A phenylalanine on a helix of the target, an archaeal DUF1829 domain-containing protein, lay at the centre of the site studied here. Other aromatic side chains surrounded it, and a more polar, partly acidic surface lay alongside. The binder was a 119-residue nanobody.

Target sequence: MVSSLFLEDVIIWLDENEIRYTPNAKFTGKSGYDHLFDFVIPKSKRQPERILQAINRPSRDEAQAAAFAWFDTRDVRPPNSRAYAILNDSERDVPPTVIDALQSYDVRSIPWSKREAVVEELTMQDLDCINTFG

Starting nanobody: QVQLQESGGGLVQSGGSLRLSCAASRNIGIPFLMGWYRQAPGNQRELVASILIDGPEEYVDSVKGRFTISRDIAENTVYLQMNSLNPEDTAVYYCKGMARRRRSLESYWGKGTQVTVSS

The two are predicted to dock like this:
Amino acid sequence: MVSSLFLEDVIIWLDENEIRYTPNAKFTGKSGYDHLFDFVIPKSKRQPERILQAINRPSRDEAQAAAFAWFDTRDVRPPNSRAYAILNDSERDVPPTVIDALQSYDVRSIPWSKREAVVEELTMQDLDCINTFG
Amino acid sequence: QVQLQESGGGLVQSGGSLRLSCAASRNIGIPFLMGWYRQAPGNQRELVASILIDGPEEYVDSVKGRFTISRDIAENTVYLQMNSLNPEDTAVYYCKGMARRRRSLESYWGKGTQVTVSS
């Protein structure tokens, strides 16, 4: 078994942005089998539970595996839980078949190169409380 | 320990039907992709049908309209309904499953079940 350097990159990025998460979260799917998710960001006032999987070498098979994990899990999670796949596009563009496979099962694709666009969405903290002092 | 176990093969007359089953052991998890392959003597193993999650399905052209793949995810089992069989369908049929274990993808093969279609 080989640890992905990409998973470590995602961890560093989440930590640097002060995004709170539970790593290696295990949920029992509706099938009765456990699925491992790389990161779970808990529900906050403004944001639902967000469940993330990191895919170092995006391929149709990897996307389908991630889609299945969500397919089997989504009906046993709180309503409005969202699923994301962070896709390593550092060496090559993500094939459209990967994006299509994930989208078919309501898993949002986040290319690594575009990760900054989702930082606020992944933050637990209520920014209005910080800014208002009232 | 057996990871995939096929059943349902046998001898059938041309025009007949068979239903194959393949049970996946729970210790390999639940494959996200399951399928059936076949190998006739002197030939390479070829894809017959596959199913992603609970659909969609894919079929080789020679079996379209005659064979139906389906699965029961809760029972971790895949099926192949084989209708209008002809002698060219004679082969050993193998179950294949692909699953994610920890962070890697693994493929598993069954030992095969013989299907023989007589004239």

Binding was never measured; every structure and outcome described here was computed. Residues are numbered sequentially along each chain, not by an antibody scheme.

That phenylalanine, F68, was initially contacted by the binder's I30 and F32 (CDR1), I53 (CDR2) and I73 (framework). CDR2 also reached the target's F71, Y105 and R60, while CDR3 met its D61, E62 and D38. Each candidate was built on the best design so far, called the template, and its edits were carried forward only if it ranked higher.

## Candidate 1: M98Y + R101F

For the M98Y + R101F variant, binding was expected to be far weaker than the template's. In CDR3, M98 had rested against the target's D61, whereas R101 had no stable partner. The variant could not be placed on the target with confidence, leaving no contacts to interpret. A rigid ring may fit poorly beside D61, but either edit could have been responsible.

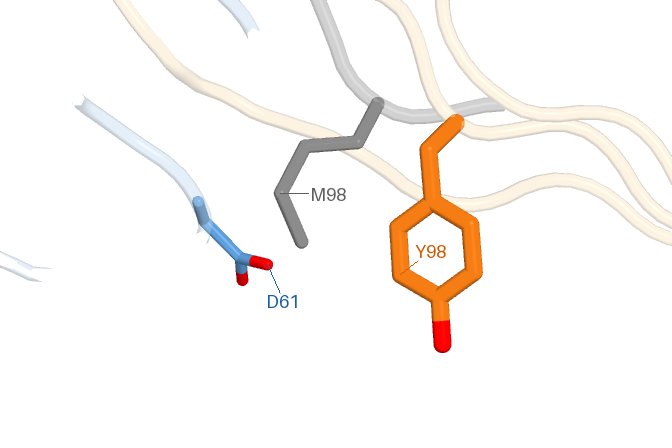
M98Y beside target D61, with the old side chain gray, the new one orange and target residues blue. Each close-up shows one of several predicted models, with close polar atoms joined by dashes; the text goes by what most predictions agree on, which may be fewer bonds.

## Candidate 2: L52W + R100F

On this prediction, L52W + R100F would make binding much weaker. In CDR2, L52 had touched the target's Q64, and tryptophan extended to A67, F68 and Y105. In CDR3, phenylalanine kept R100's contact with target A65 and added Y33, but could not supply its hydrogen bond to Q53. The pose shifted, and the binder's I30 stopped packing against target Y33 and F68. The added bulk may have displaced the nanobody.

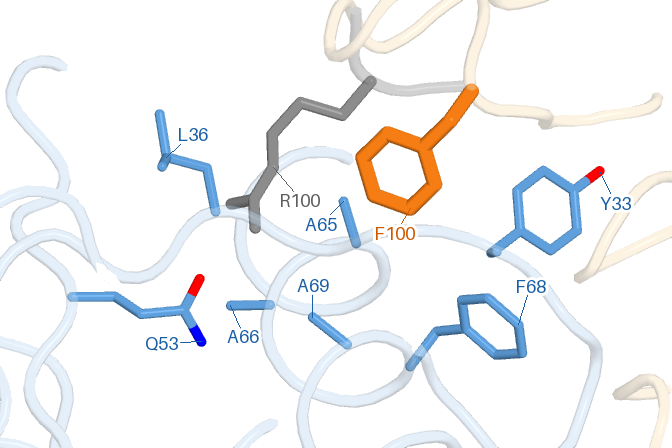
R100F with target Y33, Q53, A65 and their neighbours.

## Candidate 3: D54Q

Predicted binding by the D54Q variant trailed the template's by a wide margin. D54, in CDR2, had lain against the target's F71. Glutamine retained that contact and reached target Y105, which the binder's I53 then lost. So modest a rearrangement hardly explains the penalty, although aspartate's short length or negative charge may matter here.

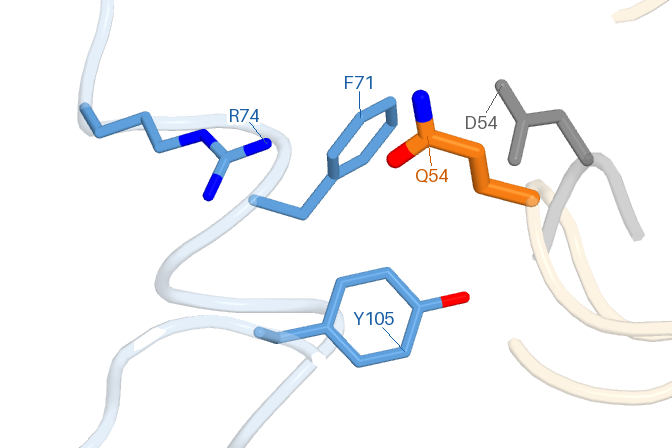
D54Q with target F71, R74 and Y105.

## Candidate 4: D54L + L105Q

Following D54L + L105Q, modelled binding was greatly reduced. The edits put a hydrophobic side chain beside target F71 and a polar one in CDR3, where L105 had lain against target D61 and E62. No reliable pose emerged. The result was consistent with a need for aspartate at position 54, without clearing L105Q of blame.

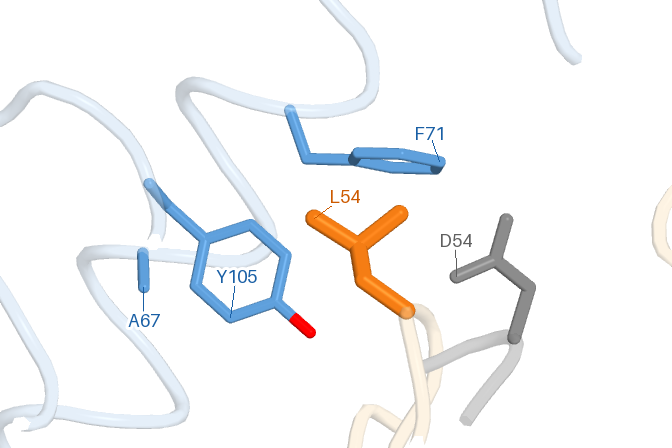
D54L laid onto the earlier design's pose, with target A67, F71 and Y105.

## Candidate 5: R101N

The R101N variant was predicted to engage the target about as strongly as the template did. Neither side chain held a lasting contact from this CDR3 position, so the positive charge appeared dispensable. The starting design remained the template.

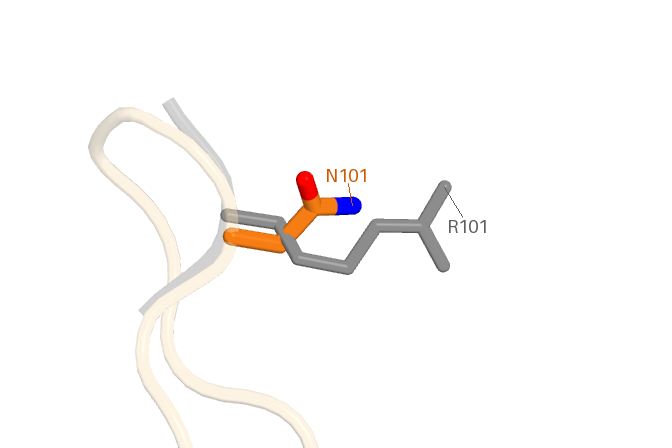
R101N, with no target residue near enough to be drawn.

## Candidate 6: M98K + L105I

The computed outcome for M98K + L105I was a gain in binding over the template. Lysine packed against target D61 as methionine had, and its positively charged tip added a salt bridge to that aspartate. Isoleucine preserved leucine's contacts with target D61 and E62. The charge pairing offered the likeliest explanation, although neither edit was tried alone. Both entered the template.

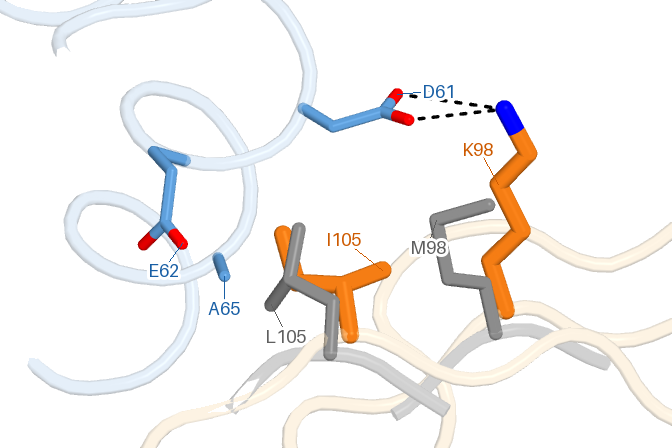
M98K + L105I with target D61, E62 and A65.

## Candidate 7: I30S

With I30S, binding was expected to be on par with the template's. Serine in CDR1 still touched the target's Y33 and F68, and hydrogen bonds appeared from binder D54 to target Y105 and from binder N76 to the backbone of target S31. These may have offset the smaller hydrophobic surface, or isoleucine's bulk may have mattered little.

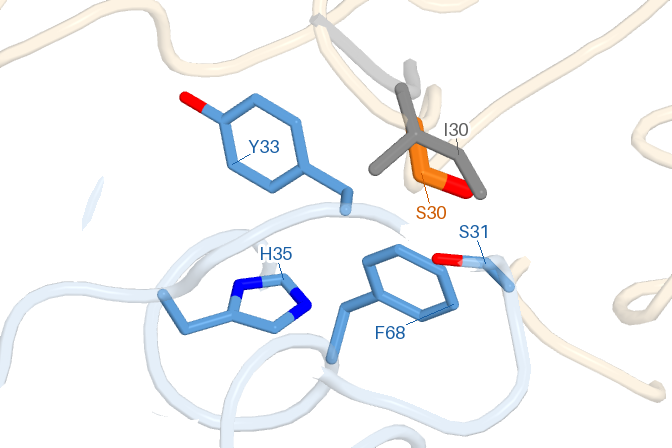
I30S with target S31, Y33, H35 and F68.

## Candidate 8: P31F + I53F

P31F + I53F would, on this prediction, strengthen binding. In CDR1, proline had made no consistent contact, and F31 only grazed target F68. F53 occupied isoleucine's place against the target's A67, F68, F71 and Y105, a largely aromatic patch that plausibly suits a ring. Binder D54 gained packing and a hydrogen bond with target Y105, while binder G55 lost its backbone bond there. CDR1 gave up some packing, but its N27 bonded to the backbone of target S31. The edits could not be credited separately, and both were carried forward.

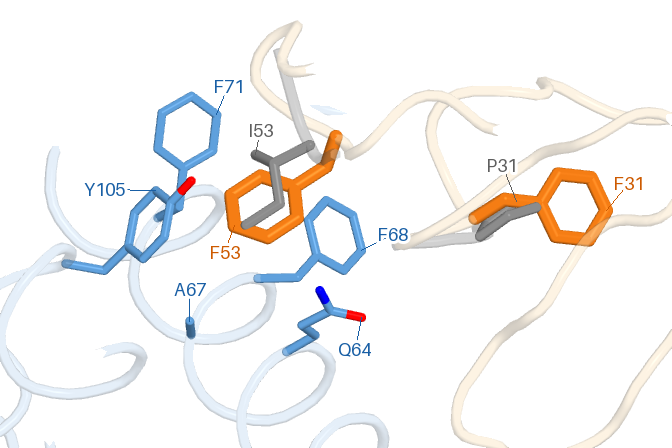
P31F + I53F with target Q64, A67, F68, F71 and Y105.

## Candidate 9: L52T + I105H

Modelled binding by the L52T + I105H variant fell far short of the template's. The smaller threonine scarcely reached target Q64, on which leucine had packed. Histidine hydrogen-bonded to target D61 and E62 but lost the packing that isoleucine by then made with E62 and A65. The new polar bonds apparently did not compensate for the looser fit at these positions.

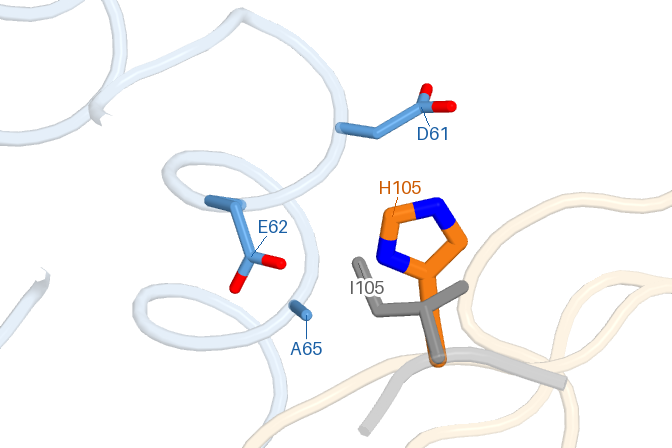
I105H with target D61, E62 and A65.

## Candidate 10: S104R

After S104R, predicted binding was essentially unaltered. Neither residue settled against the target from this CDR3 position, so the added charge found no partner. Binder R100 lost a salt bridge to target E62, present in the template, at no evident cost.

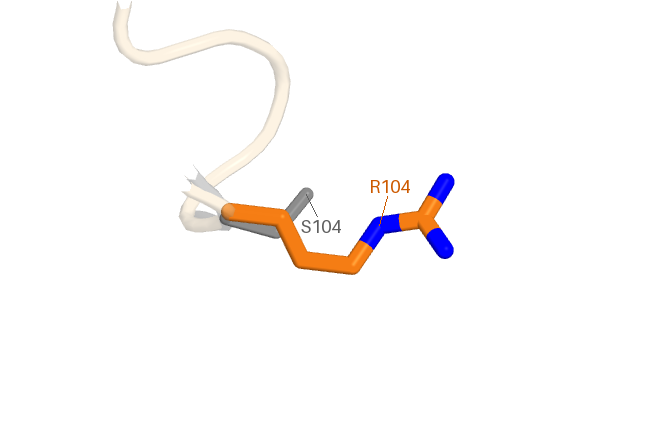
S104R, with no target residue close enough to appear.

## Candidate 11: G29F + I105V

The G29F + I105V variant engaged the target less strongly than the template in the model. In CDR1, phenylalanine packed on target S31, which glycine had only brushed. Valine, a carbon shorter than isoleucine, no longer reached target A65. Binder R100 also lost its backbone hydrogen bond to target Y33, and binder R103 its packing on L36. A loosened CDR3 could explain the decline, though F29 may have contributed.

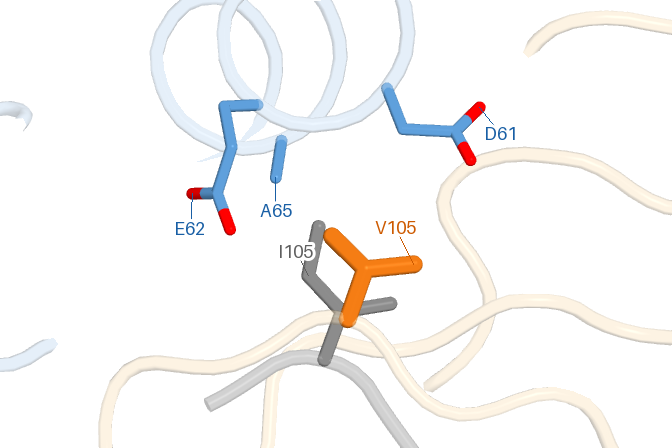
I105V with target D61, E62 and A65.

## Candidate 12: I30F + F53L

Relative to the template, the computed outcome for I30F + F53L was a large loss of binding. F30 touched target Y33 just as isoleucine had. L53 kept target F68 and F71 but relinquished A67 and Y105, and binder R103 lost its contacts with target N24 and L36. Incomplete coverage of the aromatic patch was a plausible cause, but was not isolated.

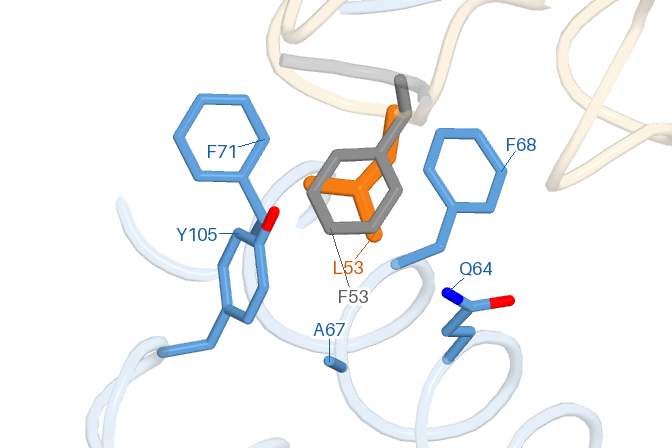
F53L with target A67, F68, F71, Y105 and nearby Q64.

## Candidate 13: R26K + F53Y

For R26K + F53Y, the expectation was weaker binding than the template's. K26, in CDR1, reached target Y33, where arginine had no regular contact. Y53 kept phenylalanine's packing and hydrogen-bonded to the target backbone at Q64 and F68. However, binder D54 lost its packing on target F71 and its hydrogen bond to Y105. Accommodating the hydroxyl may have disturbed this neighbour, although R26K could share responsibility.

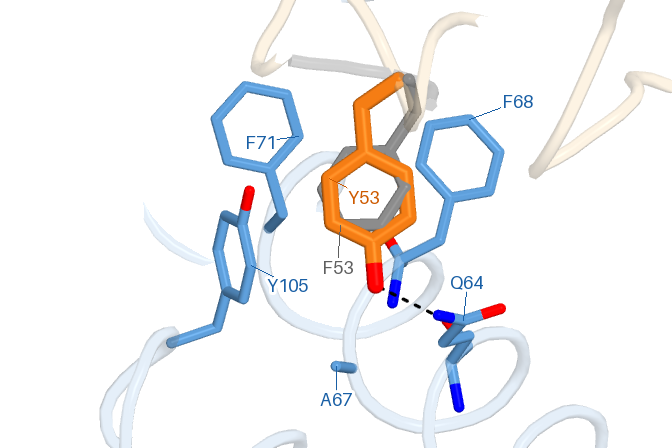
F53Y with target Q64, A67, F68, F71 and Y105.

## Candidate 14: G29V + E57A

By this prediction, G29V + E57A would leave binding little different. Valine packed against target S31, while binder N27 lost its hydrogen bond to that residue's backbone, perhaps an even exchange. Position 57, in CDR2, had no persistent contact before or after.

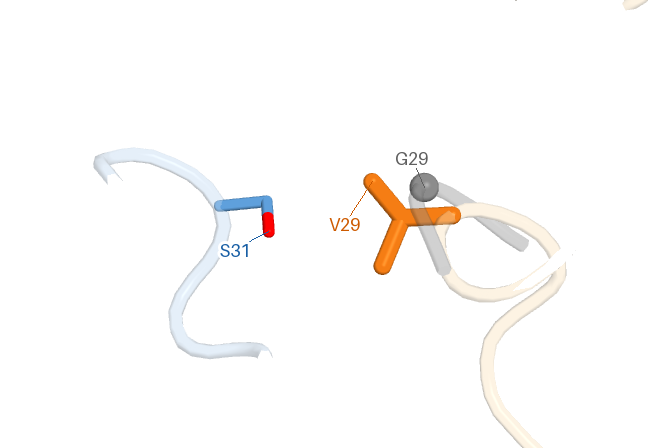
G29V beside target S31.

## Candidate 15: R102G

Predicted binding by the R102G variant surpassed the template's. Arginine and glycine alike only skimmed target L36, so the benefit was probably indirect. Binder R100 traded its salt bridge with target E62 for a hydrogen bond to the backbone of L36. Glycine's flexibility, or the removal of a charge from an arginine-rich loop, may have let CDR3 settle more favorably. This variant became the template.

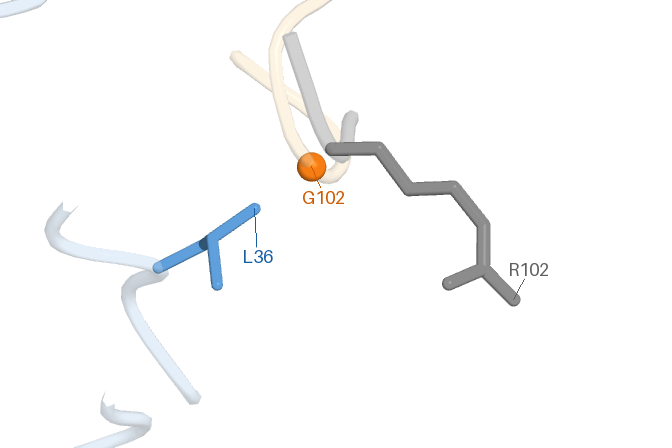
R102G beside target L36.

## Candidate 16: E58Q

Following E58Q, modelled binding was about the same. Glutamate in CDR2 had formed a salt bridge with the target's R60, whereas neutral glutamine made only glancing contact. The bridge seemingly contributed little, as is common for charge pairs exposed to water.

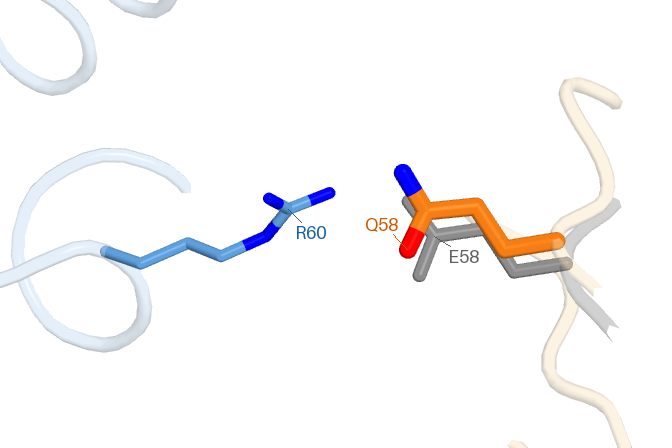
E58Q beside target R60.

## Candidate 17: L33I + R103T

The L33I + R103T variant was predicted to bind less strongly than the template did. Binder position 33, in CDR1, remained marginal to target Q64. R103 had formed a salt bridge with target D38, hydrogen-bonded to N24 and packed on L36; short, uncharged threonine lost all of these and merely brushed M1 and V2. Binder R100 regained target E62 but lost L36, Q53 and A65. Removing R103 was the more probable cause.

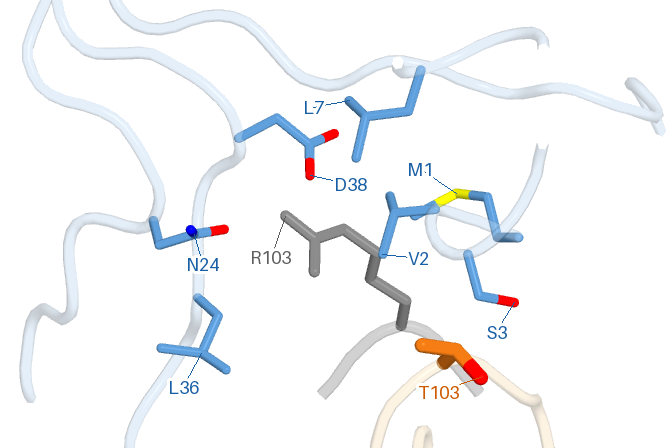
R103T with target M1, V2, N24, L36, D38 and their neighbours.

## The resulting design

Candidate 15 was the best overall, carrying P31F + I53F + M98K + R102G + L105I. Its interface was modelled with confidence, and its predicted binding far exceeded that of the starting nanobody.

Final sequence: QVQLQESGGGLVQSGGSLRLSCAASRNIGIFFLMGWYRQAPGNQRELVASILFDGPEEYVDSVKGRFTISRDIAENTVYLQMNSLNPEDTAVYYCKGKARRGRSIESYWGKGTQVTVSS

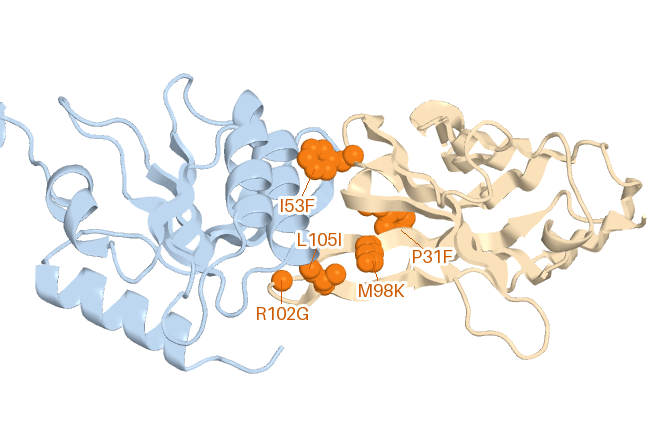
The final complex, with the target pale blue, the binder pale orange and side chains differing from the start as orange spheres.

The predictions favored a binder that covered the target's aromatic patch and answered its acidic residues with well-placed positive charges. In CDR2, this meant phenylalanine at position 53 against target A67, F68, F71 and Y105, flanked by leucine at 52 and aspartate at 54. Binder F32, never varied, packed on target Q64, A65 and F68. In CDR3, they favored lysine at 98 for target D61, arginine at 103 for D38, and isoleucine at 105 against D61, E62 and A65. Arginine at 100 supplied hydrogen bonds to target Y33, L36 and Q53, apparently helped by glycine at 102.

The predictions disfavored replacing binder D54, even with glutamine. Less certainly, because these edits came in pairs, they argued against rings at binder positions 98 and 100, a much larger or smaller residue at 52, leucine or tyrosine at 53, threonine at 103, and polar or shorter side chains at 105. Changing the charge at binder positions 58, 101 or 104 made little difference, and extra contacts were no advantage when they came at the expense of established ones.